# Antibody Fv design against a DUF2283 domain-containing protein

The target was a DUF2283 domain-containing protein from Actinomycetes.

Target sequence: MRLRHDPQANAAYLEFRAIEPGEGSVKLPVDGGDGDVPALLRFAESGELLGVELLDAERQIPQALRDSMG

Starting Fv, with heavy (H:) and light (L:) chains each numbered sequentially: VH: EVQLVESGGGLVQPGGSLRLSCAASGYNFNHGVINWVRQAPGKGLEWMGWIFPALLLIIYADSVKGRFTFSLDTSKSTAYLQMNSLRAEDTAVYYCARFLPDSPDSYWGQGTLVTVSS VL: DIQMTQSPSSLSASVGDRVTITCKASQNIHNYLAWYQQKPGKAPKALIYSASSLQSGVPYRFSGSGSGTDFTLTISSLQPEDFATYYCQQLLKFPYTFGQGTKVEIK

Modelled complex:
């Protein structure tokens, strides 16, 4: 399990496994109300959960985890 | 060589029903997402919804929810669009398509015309 | 629903011209944006995915840029075969809405 952080985009990705070559992925938006999408669930087309994309990383990643990331 | 072939279009009266087929080949149909998109004559593209077979998840656009149903026959590698209570504004070319949000995969059928008219 | 507004609705240009088409989303869609070309009687053909990534087999004169709400498709030197209608589509949130289209005519 890896956490990847793009501070410039204020986005993070919690990866459970890497996508394999030629494998398609499906992204299901979390409805945050008022049209907001705070996160996406990413599935392989087989149905296996690949990860979670966070679209407001500074607010959503716990402080302890951010401190360990440096 | 992904191929999608729509069929079943034709002339139908208002209030009628019609079932479209989308025969698929060249990818794993049991897993792959299929989108439905339509285009009224001289108009733009309208996403109607999609089916994600692996999770048995179907999403409909509001314009067709309740009147149209997506389904699959995995043994025939075929997706179906059942259209009920058809209206003149449903006149369009109907496409099945395989595309995903951040993928170069983009495969479309040739389209099948549905005309709803007296 | 996320509204996608294209500008202009139509344009005419000469062979060799630089053509710019814009697409504006009603809310932040990050880079979840595709561009399509459609010729009369044909299905749409994808040109760009993820806002700026060029599809395989698409000529390098096509490019996409932008993120958030404002996106641009550019044809650096218009060719006669580029006569078509162009659509953007957002792919962040259901329904995956398209822009209304931009018709490009060659003069």
């Amino acid at each position: 399990m890896r956490l990847r952080h793009d501070p410039q985009a204020n986005a993070a990705y919690l990866e459970f496994r890497a996508i394999e070559p030629g494998e398609g992925s499906v992204k299901l938006p979390v409805d945050g109300g008022d049209g907001d999408v705070p996160a996406l669930l990413r599935f392989a087309e087989s149905g296996e959960l690949l990860g979670v994309e966070l679209l407001d990383a500074e607010r959503q990643i716990p402080q302890a985890l951010r401190d360990s990331m440096g | 060589e992904v191929q999608l072939v729509e069929s079943g279009g034709g002339l139908v009266q208002p209030g009628g029903s019609l079932r479209l087929s989308c025969a698929a080949s060249g990818y794993n149909f049991n897993h792959g997402v299929i989108n439905w998109v339509r285009q009224a004559p001289g108009k733009g593209l309208e996403w109607m919804g999609w089916i994600f077979p692996a999770l048995l998840l179907i999403i409909y656009a509001d314009s067709v929810k309740g009147r149209f149903t997506f389904s699959l026959d995995t043994s025939k590698s075929t997706a179906y669009l059942q259209m009920n209570s058809l209206r003149a504004e449903d006149t369009a070319v109907y496409y099945c398509a395989r595309f995903l949000p951040d993928s170069p995969d983009s495969y479309w059928g040739q389209g099948t015309l549905v005309t709803v008219s007296s | 629903d996320i509204q996608m507004t294209q500008s202009p609705s139509s344009l005419s240009a000469s062979v060799g011209d630089r053509v710019t088409i814009t697409c504006k989303a009603s809310q932040n869609i990050h880079n979840y944006l595709a561009w399509y070309q459609q010729k009369p009687g044909k299905a749409p053909k994808a040109l760009i995915y993820s806002a700026s990534s060029l599809q395989s087999g698409v000529p390098y004169r096509f490019s996409g840029s932008g993120s958030g709400t404002d996106f641009t498709l550019t044809i650096s030197s218009l060719q006669p075969e580029d006569f078509a209608t162009y659509y953007c589509q957002q792919l962040l949130k259901f329904p995956y809405t398209f822009g209304q289209g931009t018709k490009v005519e060659i003069k």

All structures and effects described here came from a prediction model rather than from measurement, and real binding may differ.

## CDR-H3 and target E45

The first mutant substituted L to Q at position H:100 and was predicted to bind better than the starting design. The leucine had rested against target G24, whereas the glutamine hydrogen-bonded to target E45 and the backbone of S25. An amide probably suited these polar groups, which a hydrocarbon side chain cannot satisfy. This mutant became the current lead.

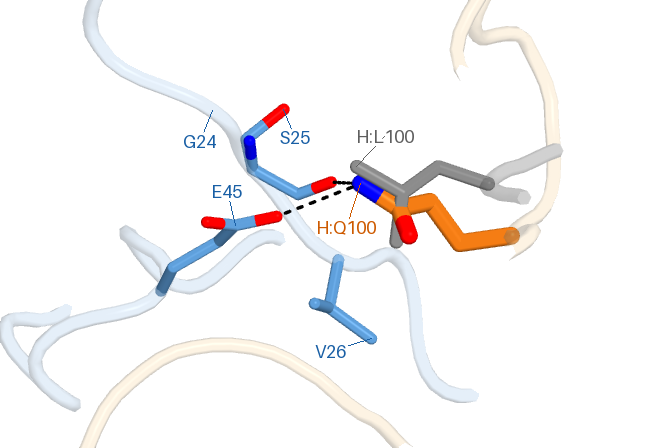
L to Q at H:100 near target G24, S25, V26 and E45, with the old side chain gray, the new one orange and target residues blue. Only one of the repeated predictions is pictured each time, with dashes for its possible hydrogen bonds; only those that persist from model to model count as bonds in the text.

Substituting R to H at position H:98 left predicted affinity essentially unchanged. The arginine had formed a salt bridge with target E45, which the shorter histidine hardly reached. The bridge appeared dispensable, but with no gain the current lead kept arginine.

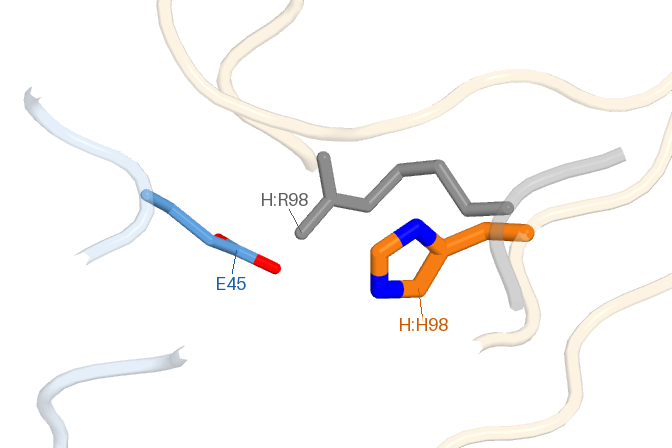
R to H at H:98, beside target E45.

## CDR-H2 and the target's E45–G47 loop

With A to S at position H:54, predicted binding was also about the same. Serine kept alanine's contact with target S46 and added a hydrogen bond to the E45 backbone. However, H:G32 and H:Q100 lost their bonds to E45, perhaps cancelling the benefit. Alanine stayed.

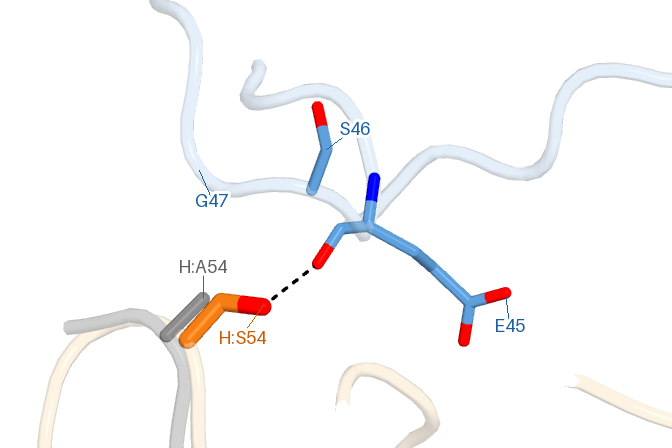
A to S at H:54, with target E45, S46 and G47.

Predicted affinity increased with L to F at position H:55. Leucine had touched target F43 and G47, and phenylalanine reached L28 as well. The larger ring plausibly covered this hydrophobic patch more fully, although neighboring H:F52 lost contact with F43. The substitution joined H:Q100 in the current lead.

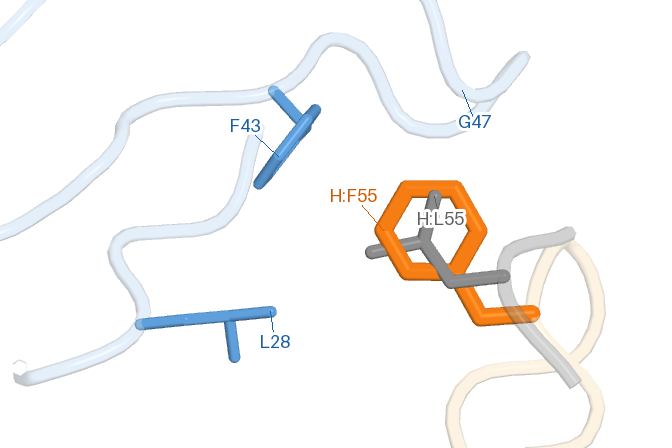
L to F at H:55, with target L28, F43 and G47.

A mutant with A to P at position H:54 was predicted to bind worse and was set aside. Alanine now only grazed the target's E45–G47 loop, while proline packed against S46. That contact did not explain the decline; proline's rigid backbone may have fitted CDR-H2 poorly.

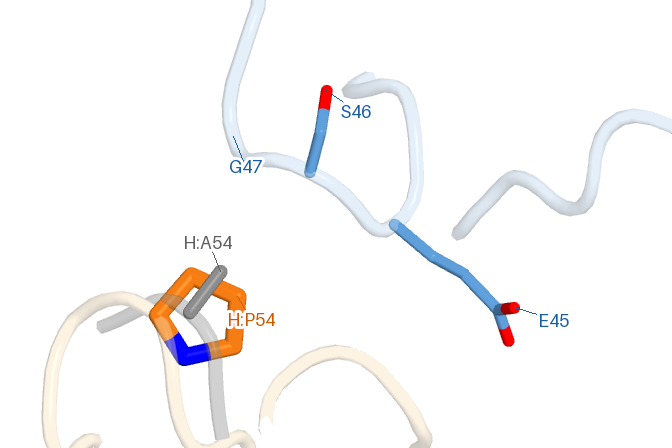
A to P at H:54, with target E45, S46 and G47.

## The light-chain loops and CDR-H2

Combining L to F at position L:92 with K to D at position L:93 decreased predicted affinity. In CDR-L3, L:F92 kept the contact with target V37 but exchanged L40 for L55. L:D93 still touched target P29 and V37, but lacked the lysine's hydrogen bond to the G35 backbone. A carboxylate may also have been unwelcome near this acidic loop. Neither substitution could be blamed alone, and neither was kept.

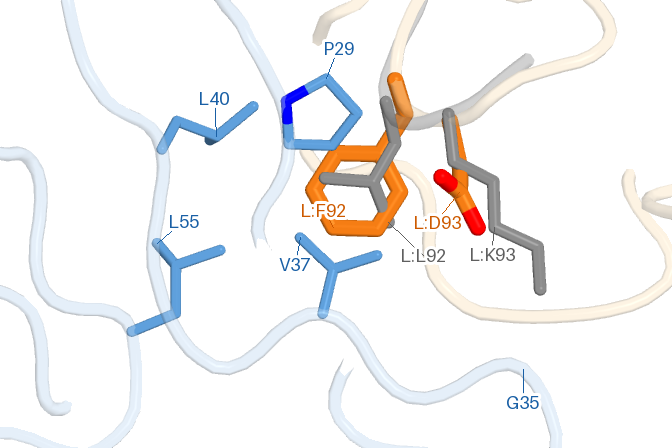
L to F at L:92 and K to D at L:93, with target P29, G35, V37, L40 and L55.

The mutant carrying F to K at position H:52 and Y to M at position L:32 was predicted to bind far worse. H:F52 had packed against target V26 and E45, while L:Y32 in CDR-L1 had hydrogen-bonded to K27 and touched L40. The new complex could not be modelled reliably, so its contacts were unknown. A charge beside V26, the missing tyrosine hydroxyl or both could have been responsible. The current lead stood.

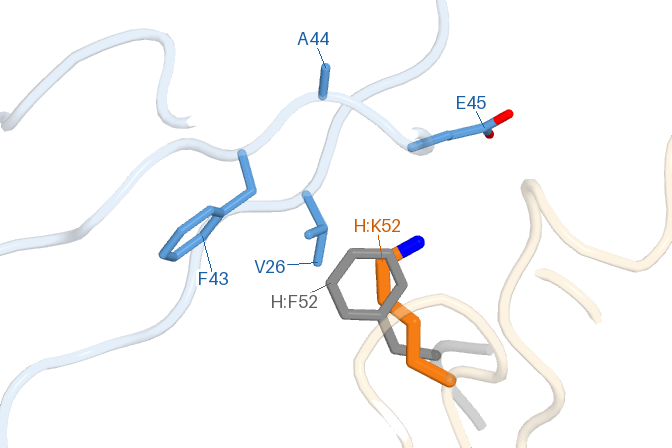
F to K at H:52, with target V26, F43, A44 and E45.

Little changed in predicted affinity after Q to T at position L:27. This CDR-L1 glutamine had hydrogen-bonded to the backbone of target G35, and the shorter threonine made no consistent contact. The bond probably contributed little, though glutamine was retained.

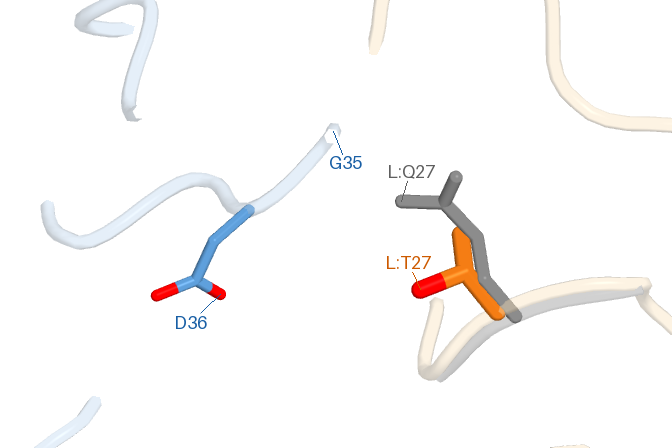
Q to T at L:27, near target G35 and D36.

## CDR-H2 beside target V26 and S46

A to I at position H:54 made no appreciable difference to predicted binding. Isoleucine packed against target E45 and S46 more closely than alanine had, but H:V33 and H:Q100 lost their hydrogen bonds to E45. Extra hydrophobic surface seemed to offer little against this polar loop, and it was not adopted.

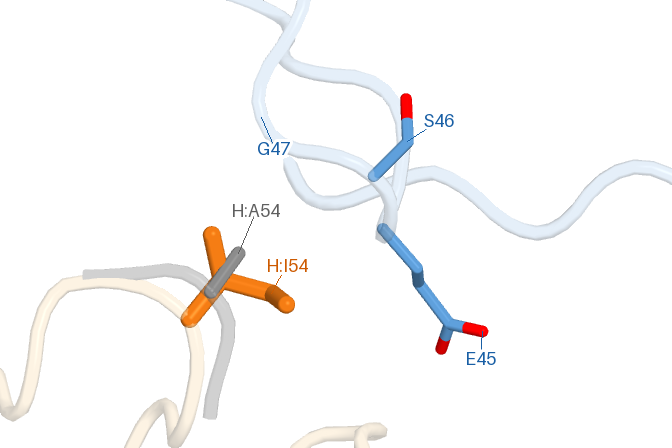
A to I at H:54, with target E45, S46 and G47.

Predicted affinity decreased with F to L at position H:52, so phenylalanine remained. Leucine still touched target V26 but contacted L28 in place of E45. Once again H:V33 and H:Q100 lost their bonds to E45, but that had also happened without penalty in the preceding mutant. In this lead, the ring may simply have fitted between V26 and E45 better than leucine.

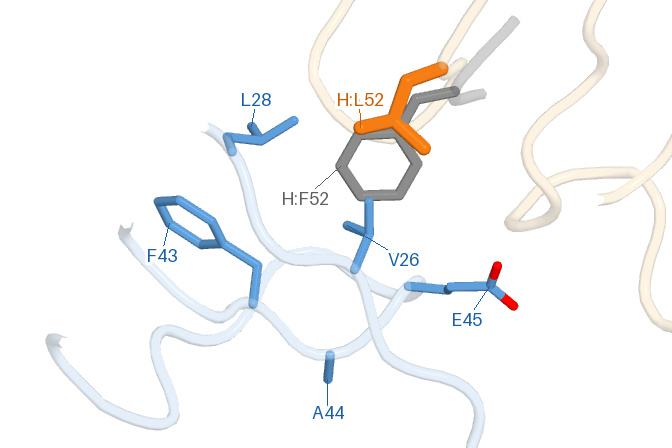
F to L at H:52, with target V26, L28, F43, A44 and E45.

The mutant with A to Y at position H:54 was predicted to bind worse and was dropped. Tyrosine lay against target S46 and G47, which alanine had only brushed, while L:K93 lost contact with target P29. The contacts gave no clear cause, but a site that tolerated serine and isoleucine may have lacked room for a large aromatic ring.

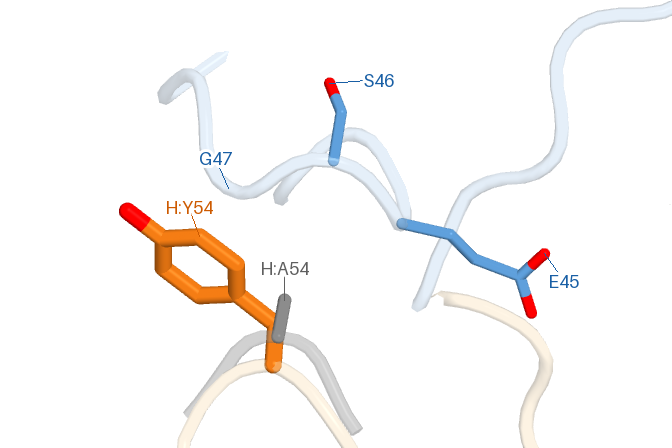
A to Y at H:54, with target E45, S46 and G47.

## CDR-L3 and CDR-H1

Substituting Y to N at position L:96 left predicted binding much as before. The tyrosine had made only marginal contact with target K27, and asparagine had no stable target partner. The position seemed peripheral, and the current lead kept tyrosine.

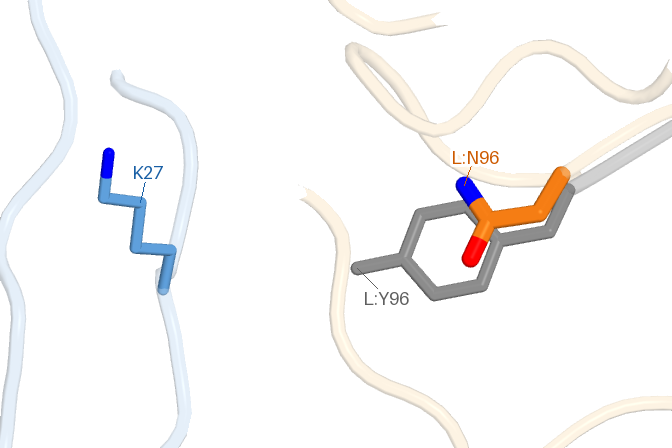
Y to N at L:96, near target K27.

Together, H to G at position H:31 and F to Y at position L:94 increased predicted affinity. H:H31 had made no stable contact in the current lead, whereas H:G31 formed a backbone-to-backbone hydrogen bond with target S25. Removing the side chain may have let CDR-H1 approach that strand. L:Y94 packed against target P29 just as phenylalanine had.

Nearby contacts shifted too. H:N28 gained a hydrogen bond to target E45 as H:V33 lost one, and H:W50 and H:F55 drew away from target L28. The contact changes pointed toward the glycine, but neither substitution was tested alone. Both entered the current lead.

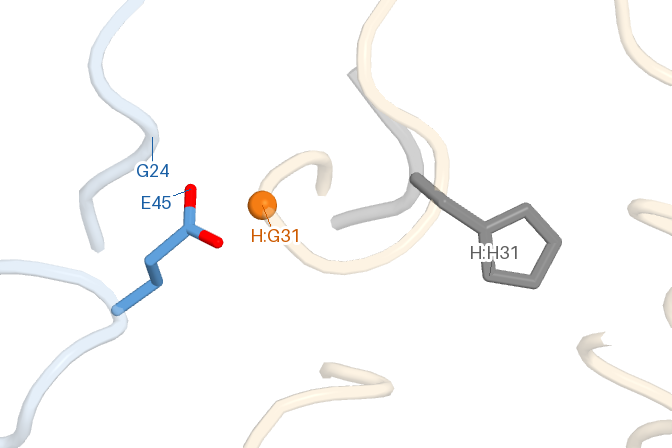
H to G at H:31 near target G24 and E45, with the old binder superimposed on the new pose.

Predicted affinity held steady with L to I at position L:92, and leucine was kept. Isoleucine preserved the contact with target V37 and exchanged L40 for L55, as phenylalanine had earlier. That exchange was therefore unlikely to explain the earlier double mutant's decline by itself.

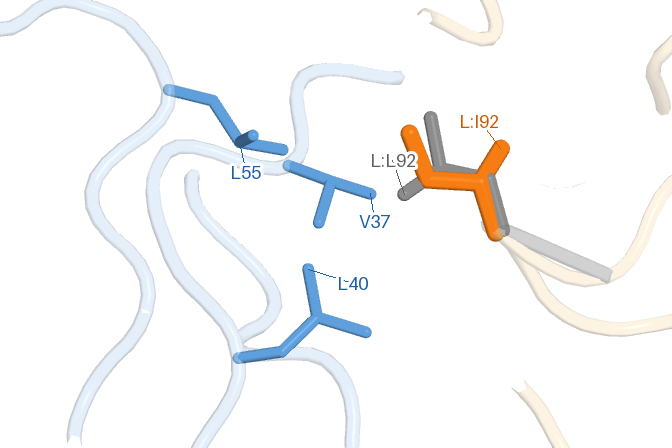
L to I at L:92, with target V37, L40 and L55.

## The target's V26 strand and G35 loop

A mutant pairing F to I at position H:52 with F to S at position H:55 was predicted to bind about as well as the current lead. H:I52 kept target V26 but lost S25 and E45. H:S55 gave up all of the ring's packing against target V26, F43, E45 and G47. Meanwhile H:W50 moved from target V26 to L28, and H:D102 gained a salt bridge with R42. These shifts may have compensated, but the contacts did not fully explain the tolerance. Both phenylalanines stayed, although they appeared replaceable as a pair in this lead.

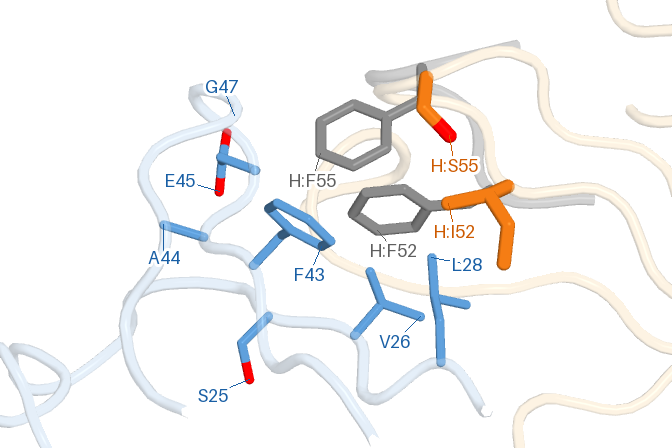
F to I at H:52 and F to S at H:55, with target S25, V26, L28, F43, A44, E45 and G47.

A to T at position H:54, combined with K to Y at position L:93, produced no clear change in predicted affinity. H:T54 added a hydrogen bond to the backbone of target E45. L:Y93 lost the lysine's bond to target G35 but packed along G35, D36 and V37. H:W50, H:F52 and H:F55 gained contact with target L28, while H:N28 and H:G31 lost their hydrogen bonds to the target. Gains and losses may have balanced, and neither substitution was carried forward.

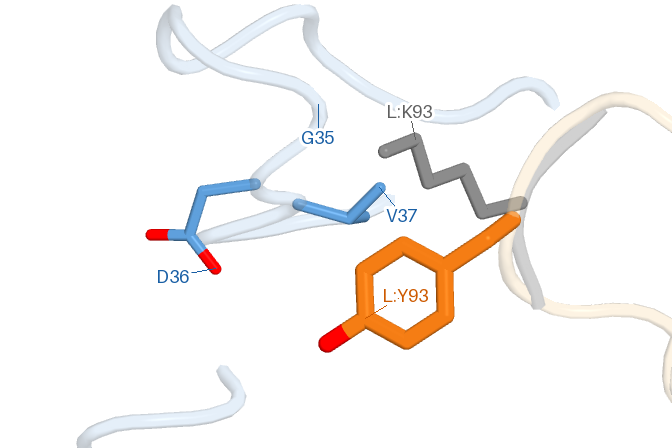
K to Y at L:93, with target G35, D36 and V37.

## The complete interface

The best design carried H:G31, H:F55, H:Q100 and L:Y94. It was predicted to bind far better than the starting Fv, and its interface was modelled with confidence.

Final sequence: VH: EVQLVESGGGLVQPGGSLRLSCAASGYNFNGGVINWVRQAPGKGLEWMGWIFPAFLLIIYADSVKGRFTFSLDTSKSTAYLQMNSLRAEDTAVYYCARFQPDSPDSYWGQGTLVTVSS VL: DIQMTQSPSSLSASVGDRVTITCKASQNIHNYLAWYQQKPGKAPKALIYSASSLQSGVPYRFSGSGSGTDFTLTISSLQPEDFATYYCQQLLKYPYTFGQGTKVEIK

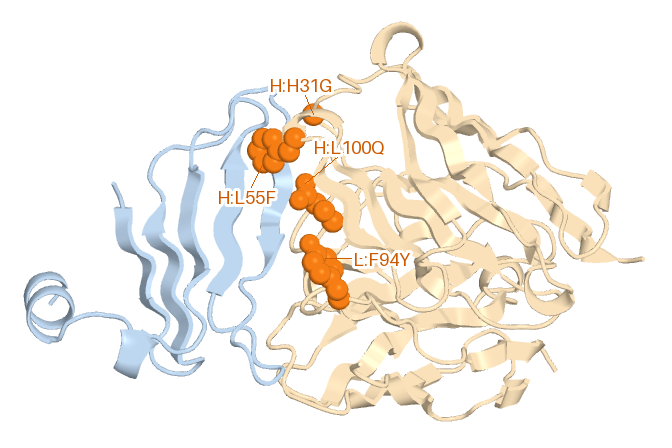
The final complex, with the target pale blue, the binder pale orange and side chains that differ from the start shown as orange spheres.

The predictions favored polar groups along the target's S25–K27 strand. Glutamine at H:100 hydrogen-bonded to its backbone, as did glycine at H:31, which was tested only alongside L:Y94. Target K27 was met by an acid at H:102 and a tyrosine at L:32 that also bonded to target E53.

Hydrophobic side chains covered the neighboring surface. H:V33, H:W50, H:F52 and H:F55 gathered around target V26, with H:L57 on L28 and an aromatic ring at L:94 on P29. Phenylalanine was favored over leucine at H:52 and H:55, although isoleucine and serine together were tolerated there. Against target V37, either leucine or isoleucine served at L:92.

The predictions argued against proline or tyrosine at H:54, where alanine sufficed. They also disfavored L:F92 with L:D93 and, most strongly, H:K52 with L:M32. Added contacts at H:54 never increased predicted affinity, so a new contact was best judged together with what changed around it.